The target is a methylaspartate mutase from Marinobacter, possibly just one domain of the enzyme. The binding site spans several helices, along with an adjoining strand and loops. The binder is an antibody Fv.

Target sequence: MKKTCSKTVILGVAESDAHVVANKLIEARLEASGYEVVNLGACTPLSEFGQAYENHPESVAILIGTLNGHALQDLSDLLWMKQKFAVNCPVIVGGKLGLSPGKAQRVGQTLLNRGVDALINDIEDVLSYIQQGQYGLAKTG

Starting binder: VH: QVQLQQPGSELVRPGASVKLSCKASGYFFKYQLMHWVKQRPGQGLEWIGNIYAKDGYSNYNEKFKRKATLTVDTSSNTAYMELSSLTSEDSAVYFCTVRAMQYWGQGTSVTVSS VL: DVVMTQTPLSLPVSLGDQASISCRSSQSVEDENGNIYLHWYLQKPGQSPKLLIYKVSNRLSGVPDRFSGSGSGTDFTLKISRVEAEDLGVYFCSQSLDPPYTFGGGTKLEIK

In silico complex, binder last:
């Protein structure tokens, strides 16, 4: 990497979810921005996200997609995963959290209260989030 | 390192309002829930409510929804709680807490005195 | 609202004793996936609450292994196997299944 450090992003789709099209599009967009992507694919349990972080401790984010409505189930052990695998980077969740705006809002706030670092559906906002973390702005508040 | 900075104390008169601040650092403020908790001297803890910093949407414990108003200023990474129509029952320590209620401020002691 | 009831309210001990604190919820705090959102905090004098144990039995990083949590249904227990001076203070259980989030009334662990 000539002027900037190569940064790794861990990417996958939640354990009960087999949707892969958005996952591949997100990967391509991250690579176009200069990130190295460890893509775990679909049906990825939290323990595999944690294991990937142990194998890539330089990772600047873990991105978890969820479209099938089972995010609360699939992400229920997030605090455990972060602690067991010493995850120090943000865990960002995106996708479809419910069929109605009200349901999606309730599920989203529950996930935040269970250890999700950010709920972001727009890949450009994910990139902005990660970049702000690289400058230390998120750490200063 | 997540830090939540709160003023140490506020002395206020009955019937007035007070706006308590909680300045956050060490995490991305916009994308998190800030919770507020009340503790009267020698007493337990009561959850007041929370606010999602991204959109300002607040949830309140029914006991506090006519007492407390939660707001945020994302440009200064500061959450606020305004307590209105103060009485002696509002004399307490008020905490802000974030990230699944894992990280807590040191609390602001509010004293309502005539 | 889920009422959290702690016993005892005061627990005098000698250093080195085992301590056991009970928390009962007025209804289940378990979600449809079997996760139980029951947590334990310690508040030392003049300090804010500190999370010790989340989801019944998971110690937060840096919490000594002399602390253990257990329980099921609506009955939960925090045990301290050998009380040290740094363990003194007020212990609270809490639930975070759904708002309003609620806390037990506290158990003061103090020297006899």
């Amino acid at each position: 990497m000539k002027k900037t450090c190569s940064k790794t992003v861990i990417l996958g789709v939640a354990e009960s979810d087999a949707h892969v099209v958005a996952n591949k599009l997100i990967e391509a967009r991250l690579e176009a921005s200069g990130y190295e992507v460890v893509n775990l694919g679909a049906c990825t349990p939290l323990s595999e996200f944690g294991q990937a972080y142990e194998n890539h401790p330089e990772s600047v984010a873990i991105l978890i997609g969820t479209l099938n409505g089972h995010a609360l189930q699939d992400l229920s052990d997030l605090l455990w995963m972060k602690q067991k695998f010493a995850v120090n980077c943000p865990v960002i969740v995106g996708g479809k959290l419910g069929l109605s705006p009200g349901k999606a809002q309730r599920v989203g706030q529950t996930l935040l209260n269970r250890g999700v670092d950010a709920l972001i559906n727009d890949i450009e906002d994910v990139l902005s989030y990660i970049q702000q973390g690289q400058y230390g702005l998120a750490k200063t508040g | 390192q997540v830090q939540l900075q709160q003023p140490g104390s506020e002395l206020v008169r009955p019937g007035a309002s007070v706006k308590l601040s909680c300045k956050a650092s060490g995490y991305f403020f916009k994308y998190q829930l800030m919770h507020w908790v009340k503790q009267r001297p020698g007493q337990g803890l009561e959850w007041i409510g929370n606010i999602y910093a991204k959109d300002g949407y607040s949830n309140y414990n029914e006991k506090f929804k006519r007492k407390a108003t939660l707001t945020v200023d994302t440009s200064s990474n500061t959450a606020y709680m305004e307590l209105s129509s103060l009485t002696s029952e509002d004399s307490a320590v008020y905490f802000c807490t974030v990230r699944a209620m894992q990280y807590w401020g040191q609390g602001t002691s509010v004293t309502v005195s005539s | 609202d889920v009422v959290m009831t702690q016993t005892p309210l005061s627990l005098p001990v000698s250093l080195g004793d085992q301590a056991s604190i009970s928390c009962r919820s007025s209804q289940s705090v378990e979600d449809e996936n079997g996760n139980i959102y029951l947590h334990w905090y310690l508040q030392k004098p003049g300090q804010s609450p500190k999370l010790l144990i989340y989801k019944v039995s998971n110690r937060l990083s840096g919490v000594p292994d002399r602390f253990s949590g257990s329980g099921s249904g609506t009955d939960f227990t925090l045990k301290i196997s050998r009380v040290e001076a740094e363990d003194l203070g007020v212990y609270f259980c809490s639930q975070s299944l759904d708002p309003p989030y609620t806390f037990g009334g506290g158990t003061k662990l103090e020297i006899k």

H: and L: mark the binder's heavy and light chains, while residues without a prefix belong to the target. Numbering runs sequentially along each chain, with no antibody scheme. Every structure and outcome here was computed, and none was measured. Each round mutated the best design so far, the incumbent, and was judged against it.

In round 1, H:Y31F was predicted to make the binder much looser. The tyrosine, in CDR-H1, had rested against A118, I120 and Y129. Phenylalanine lacks only the hydroxyl, yet the variant could not be placed reliably on the target, leaving no new contacts to inspect. The starting design stayed.

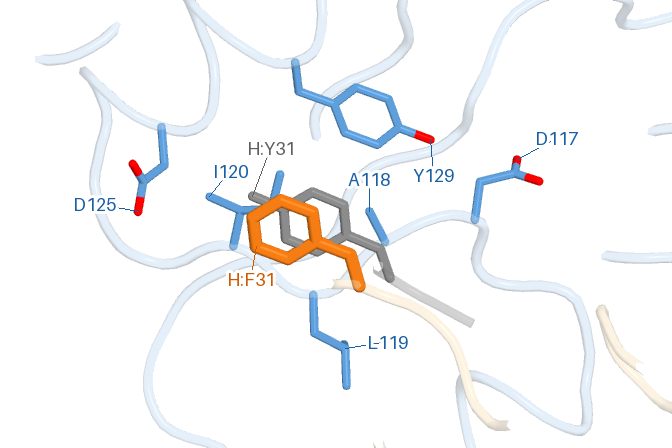
H:Y31F beside the target's A118, I120 and Y129, with the old side chain in gray, the new one in orange and target residues in blue. Throughout, dashed lines are the polar contacts of just the one model drawn; only those that persist from model to model count as bonds in the text.

Round 2 put L:L97H on the target: a probable wash. Neither leucine nor histidine kept up a contact from this CDR-L3 position, which may be why the swap mattered little. L:S61 stopped packing against Q83, and the mutation was not kept.

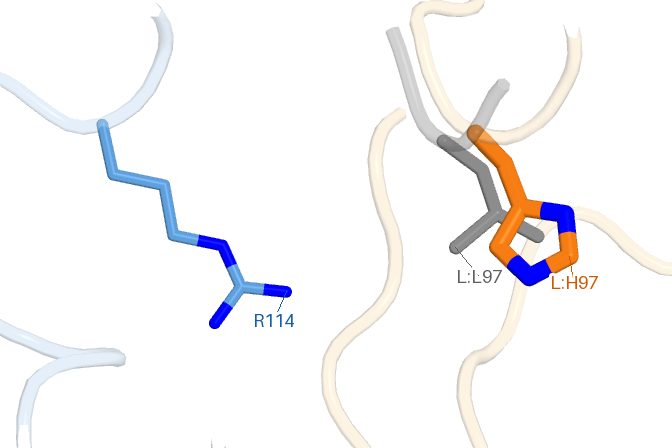
L:L97H with the target's R114.

Round 3's variant, H:G26Q+H:Y27V+L:D31E, was predicted to bind less tightly than the incumbent. The longer acid in CDR-L1 preserved the salt bridge to R114, while the two CDR-H1 positions went from grazing the target's tail around A138 to grazing L137. H:K30 gained a salt bridge to D125, but H:Q32 lost its hydrogen bonds to the backbone of V116 and D117. The loop seems to have settled less favorably, though no single mutation can be blamed.

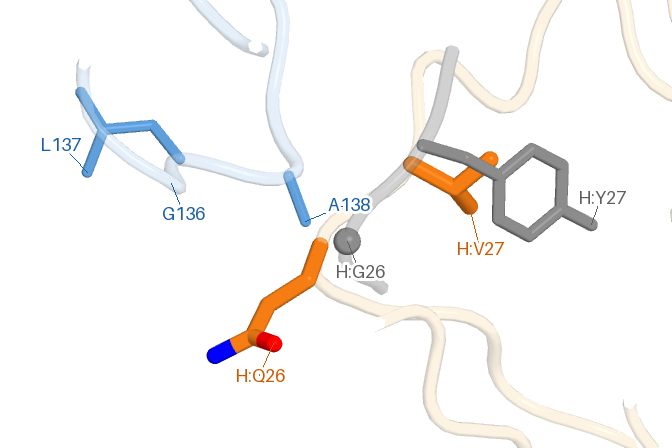
H:G26Q and H:Y27V near G136, L137 and A138, with the old binder laid onto the new pose.

Round 4 tried H:F29L+H:A100S+L:Y37W, and modelled binding dropped. H:29 had no lasting contact either way. In CDR-H3, alanine had packed against N113; serine packed against N113 and R114 and hydrogen-bonded to the backbone from N113 to G115. In CDR-L1, tryptophan gave up the tyrosine's hydrogen bond to R114 but lay against both R114 and S76. These contacts do not explain the decline, and the set was discarded.

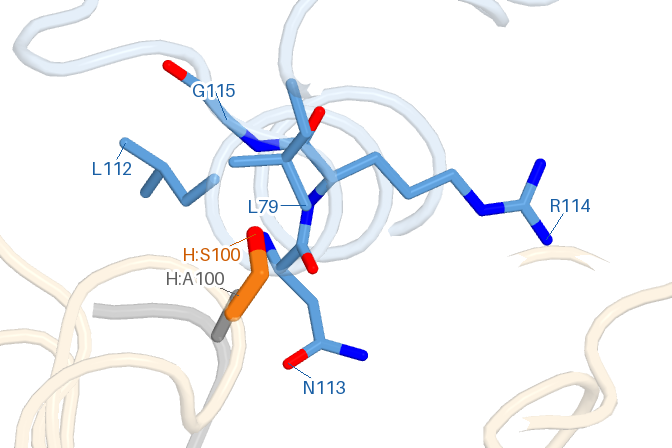
H:A100S beside N113, R114 and G115.

In round 5, L:S96A was predicted to make the binder tighter. This CDR-L3 residue only brushed N113, before and after, and L:S61 lost its packing against Q83, so the contacts offer no clear reason. Perhaps a methyl group suits the loop's surroundings better than a hydroxyl does. The variant became the incumbent.

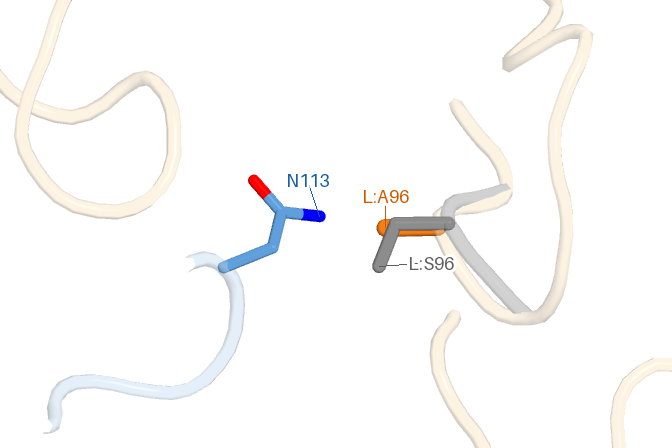
L:S96A with the target's N113.

Round 6 brought H:F28L+H:Y31F+L:Y54V, a probable impairment. Leucine at H:28 kept Y129 but no longer reached Q132 or G133, while phenylalanine at H:31 held the tyrosine's packing partners. The framework residue L:Y54 had covered L79 and W80, whereas valine scarcely reached L79, although L:N58 picked up W80. Trading two rings for smaller side chains may have left these surfaces less well covered. The incumbent stood.

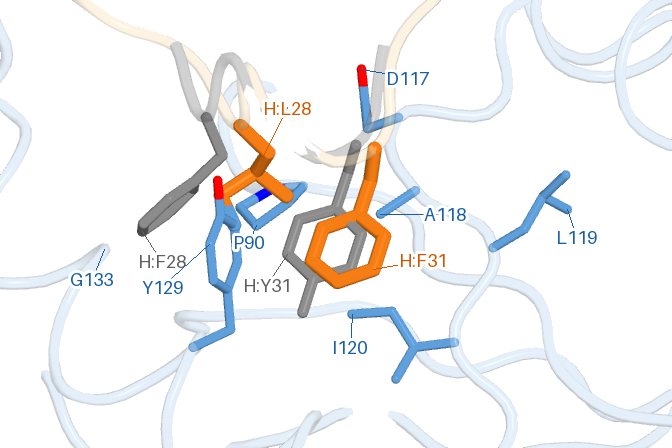
H:Y31F and H:F28L among A118, I120, Y129 and G133.

Taken alone in round 7, now on the L:S96A background, H:Y31F was expected to bind far less tightly than the incumbent. This time the ring could be seen against A118, I120 and Y129, just like tyrosine. Two poor results in isolation suggest that the hydroxyl matters, although no hydrogen bond accounts for it and the penalty was milder in round 6's combination.

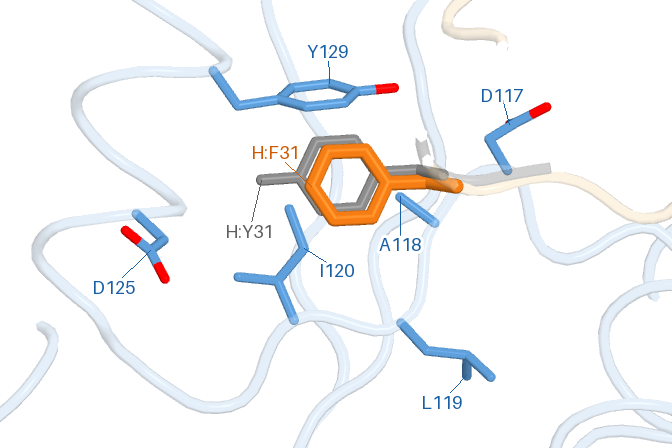
H:Y31F with A118, I120, Y129 and nearby D125.

Round 8 tried L:Y101R, and predicted binding fell sharply. The CDR-L3 tyrosine had both packed against N113 and hydrogen-bonded to it; with arginine, no dependable complex emerged. A flexible, charged chain is probably a poor substitute for a rigid ring presenting a hydroxyl to that amide. Tyrosine stayed.

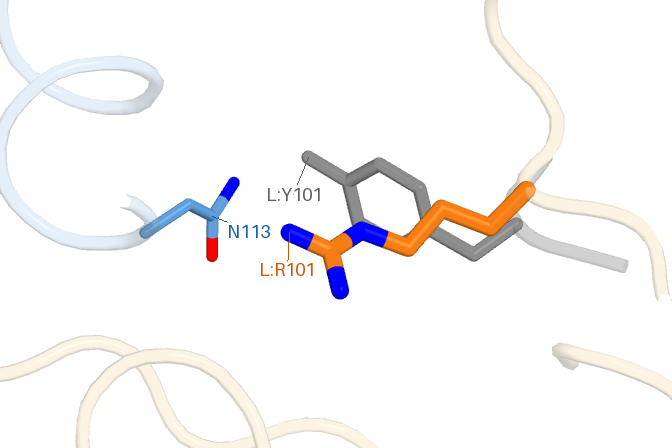
L:Y101R with the target's N113.

In round 9, H:G26M+H:Y57S+H:A100Q was predicted to loosen the binder a great deal. H:G26 had made no regular contact, H:Y57 in CDR-H2 had leaned on Q105, and H:A100 had sat against N113 and R114. The variant's position on the target was uncertain. Losing the ring or crowding the alanine's spot could each have been responsible, and all three mutations were dropped.

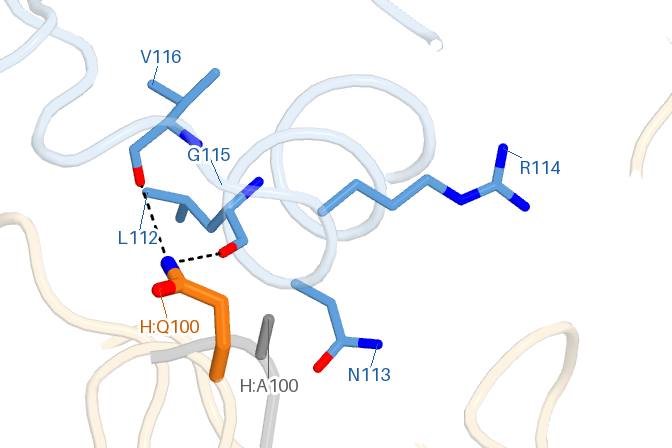
H:A100Q beside the target's stretch from L112 to V116.

Round 10 set H:L33Y+L:Y37W+L:L97N against the target: probable impairment. Tyrosine at H:33 packed against Q109 and L112 as leucine had, tryptophan again exchanged the R114 hydrogen bond for packing against S76, and L:97 still only skimmed R114. H:N50 gained a hydrogen bond to Q109, but H:H35 and L:Y101 both lost theirs to N113. That double loss is a plausible cause, and the incumbent remained.

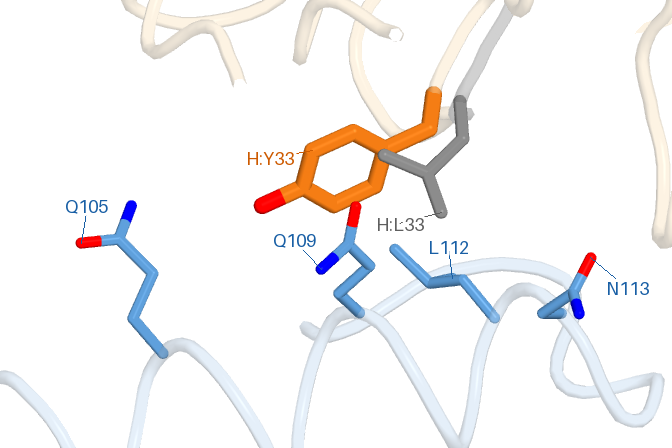
H:L33Y near Q109, L112 and N113.

Round 11's H:Y31P+H:L33V+H:D55E variant was computed to bind far more weakly than the incumbent. It gave no trustworthy complex. Proline removed the ring from A118, I120 and Y129 and would constrain the backbone, while valine shortened the side chain facing Q109 and L112. H:D55 had only grazed Q105. The CDR-H1 mutations are the natural suspects, but were not tested separately, and nothing was kept.

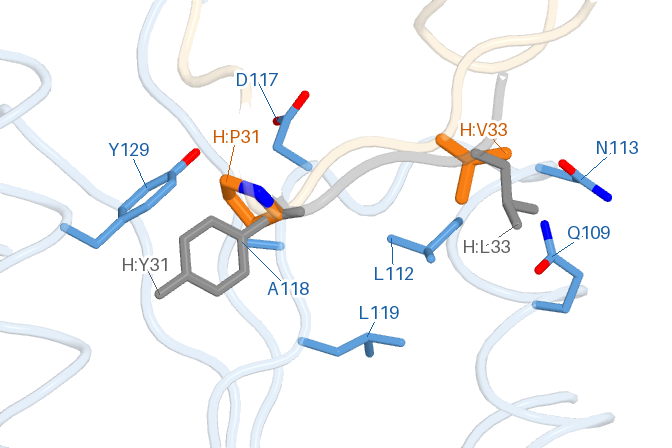
H:Y31P and H:L33V with Q109, L112, A118 and Y129.

Round 12 tried H:G26M+H:Y27F+L:N33L, and computed binding dropped steeply. H:26 still had no regular partner, phenylalanine at the previously idle H:27 found Y135, and leucine at L:33 packed against Q73 as asparagine had. H:Y57 added packing against Q109, and H:Q32 lost its bond to the V116 backbone. Such modest shifts hardly explain so large a fall. The set was rejected.

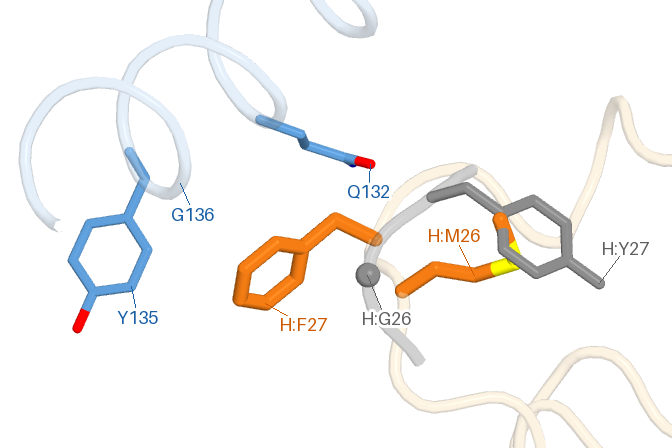
H:Y27F and H:G26M near Q132, Y135 and G136, with the old binder overlaid on the new pose.

In round 13, L:Y37W by itself was predicted to make the binder tighter. The tyrosine's hydrogen bond to R114 disappeared, but the indole packed against both R114 and S76, and the backbone of L:L97 formed a new hydrogen bond to R114. A broad aromatic face generally pairs well with arginine's flat, charged end, which may explain the gain. The setbacks in rounds 4 and 10 thus probably involved its companion mutations. This variant became the incumbent.

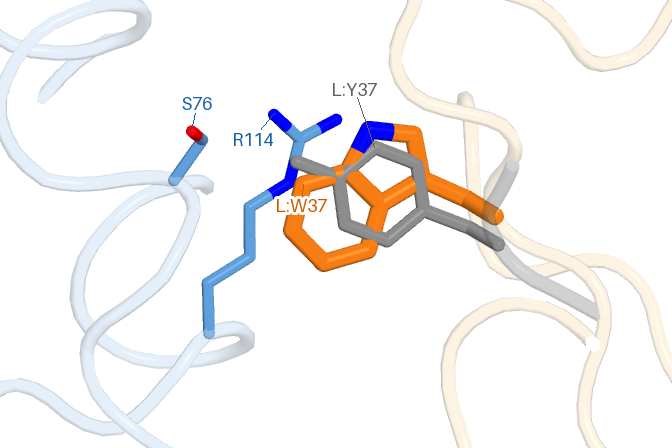
L:Y37W with S76 and R114.

Round 14 introduced H:F28Y+H:Q32R+H:N59D, a probable and severe impairment. Tyrosine at H:28 added backbone hydrogen bonds to Y129, Q132 and G133. Arginine at H:32 kept the glutamine's backbone partners and added a bond to L112 and a salt bridge to D117. However, aspartate at H:59 lost the hydrogen bond to Q109, H:A100 let go of R114, and L:Y54 and L:S61 lost their bonds to W80 and Q83. Gains in CDR-H1 may have come at the expense of fit elsewhere. The incumbent held.

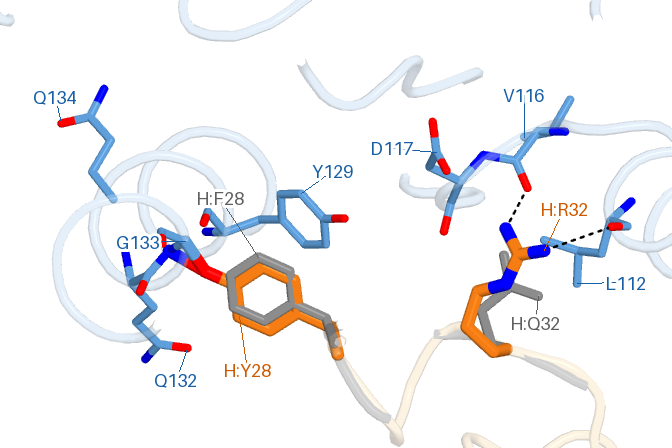
H:F28Y and H:Q32R with V116, D117, Y129, Q132 and G133.

Round 15's variant, H:F28G+H:G56L+H:R99N, was expected to bind more tightly than the incumbent. Glycine at H:28 gave up the packing against Y129 and Q132. H:56 made no lasting contact as either residue, though neighboring H:D55 gained a hydrogen bond to Q105. In CDR-H3, H:R99 had formed a salt bridge with D117 while sitting close to the positive K82, and asparagine hydrogen-bonded to D117 without that repulsion. Charge relief is an attractive explanation, but the credit cannot be divided. All three mutations were carried forward.

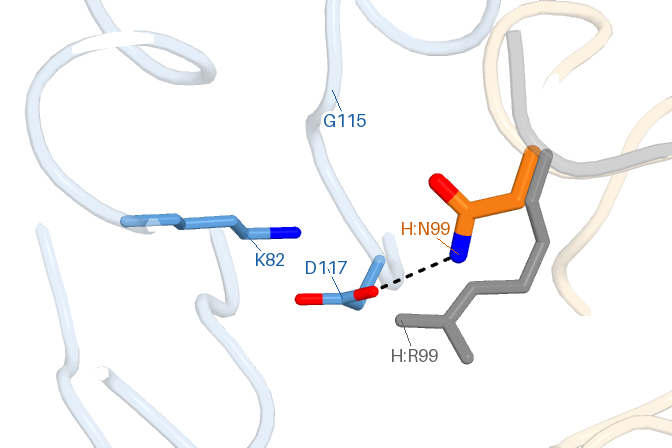
H:R99N with K82, G115 and D117.

Round 16 tried H:Y27H, and modelled binding held steady. Where tyrosine had no stable contact, histidine packed against Y129, Q132 and G133. Meanwhile H:Q32 lost both backbone hydrogen bonds and L:L60 left Q83, so gains and losses may have cancelled. The mutation was not adopted.

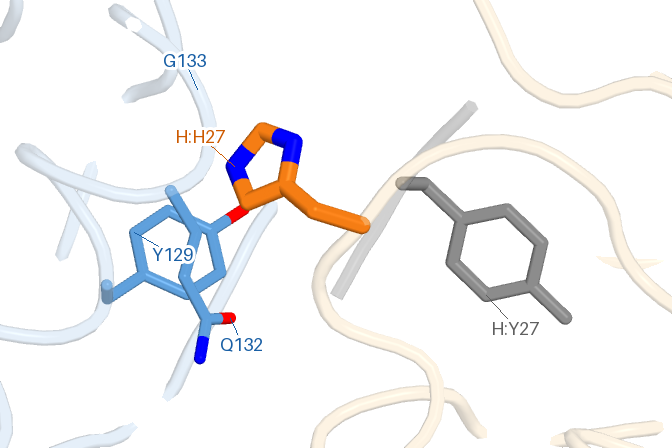
H:Y27H with Y129, Q132 and G133, with the old binder superimposed on the new pose.

The best design overall came from round 15 and carried H:F28G+H:G56L+H:R99N+L:Y37W+L:S96A. It was predicted to bind far better than the starting design, with a confidently modelled interface.

Final binder: VH: QVQLQQPGSELVRPGASVKLSCKASGYGFKYQLMHWVKQRPGQGLEWIGNIYAKDLYSNYNEKFKRKATLTVDTSSNTAYMELSSLTSEDSAVYFCTVNAMQYWGQGTSVTVSS VL: DVVMTQTPLSLPVSLGDQASISCRSSQSVEDENGNIWLHWYLQKPGQSPKLLIYKVSNRLSGVPDRFSGSGSGTDFTLKISRVEAEDLGVYFCSQALDPPYTFGGGTKLEIK

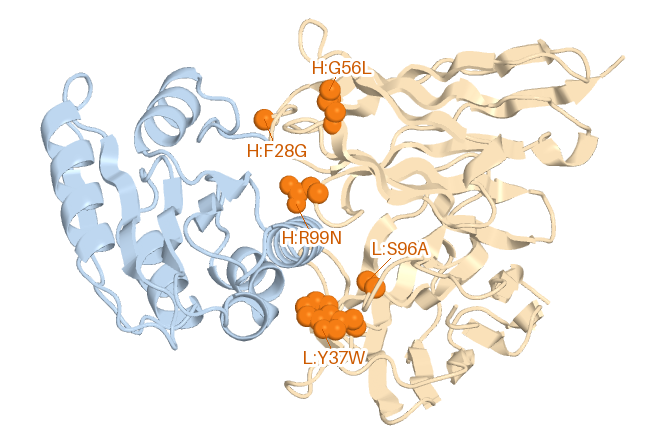
The final complex, with the target in pale blue, the binder in pale orange and side chains that differ from the start as orange spheres.

The predictions favor a binder that surrounds N113 and R114. For N113, that means hydrogen bonds from H:H35 and L:Y101, with a small alanine at H:100 packed alongside. For R114, it means an acid at L:31 and a tryptophan at L:37, supported by alanine at L:96. The patch formed by A118, I120 and Y129 prefers tyrosine specifically at H:31. The best design also placed H:L33 against Q109 and L112, H:N59 on Q109, H:Y57 on Q105, L:Y54 on L79 and L:K55 on D77. It met D117 with neutral amides at H:32 and H:99, and needed no ring at H:28.

The predictions argue against phenylalanine at H:31 and arginine at L:101. More tentatively, because the evidence comes from combinations, they discourage a positive charge near K82, extra bulk at H:100 and smaller side chains at L:54 or H:57. New contacts from CDR-H1 deserve caution too, since they repeatedly came with lost hydrogen bonds elsewhere and no predicted gain in binding.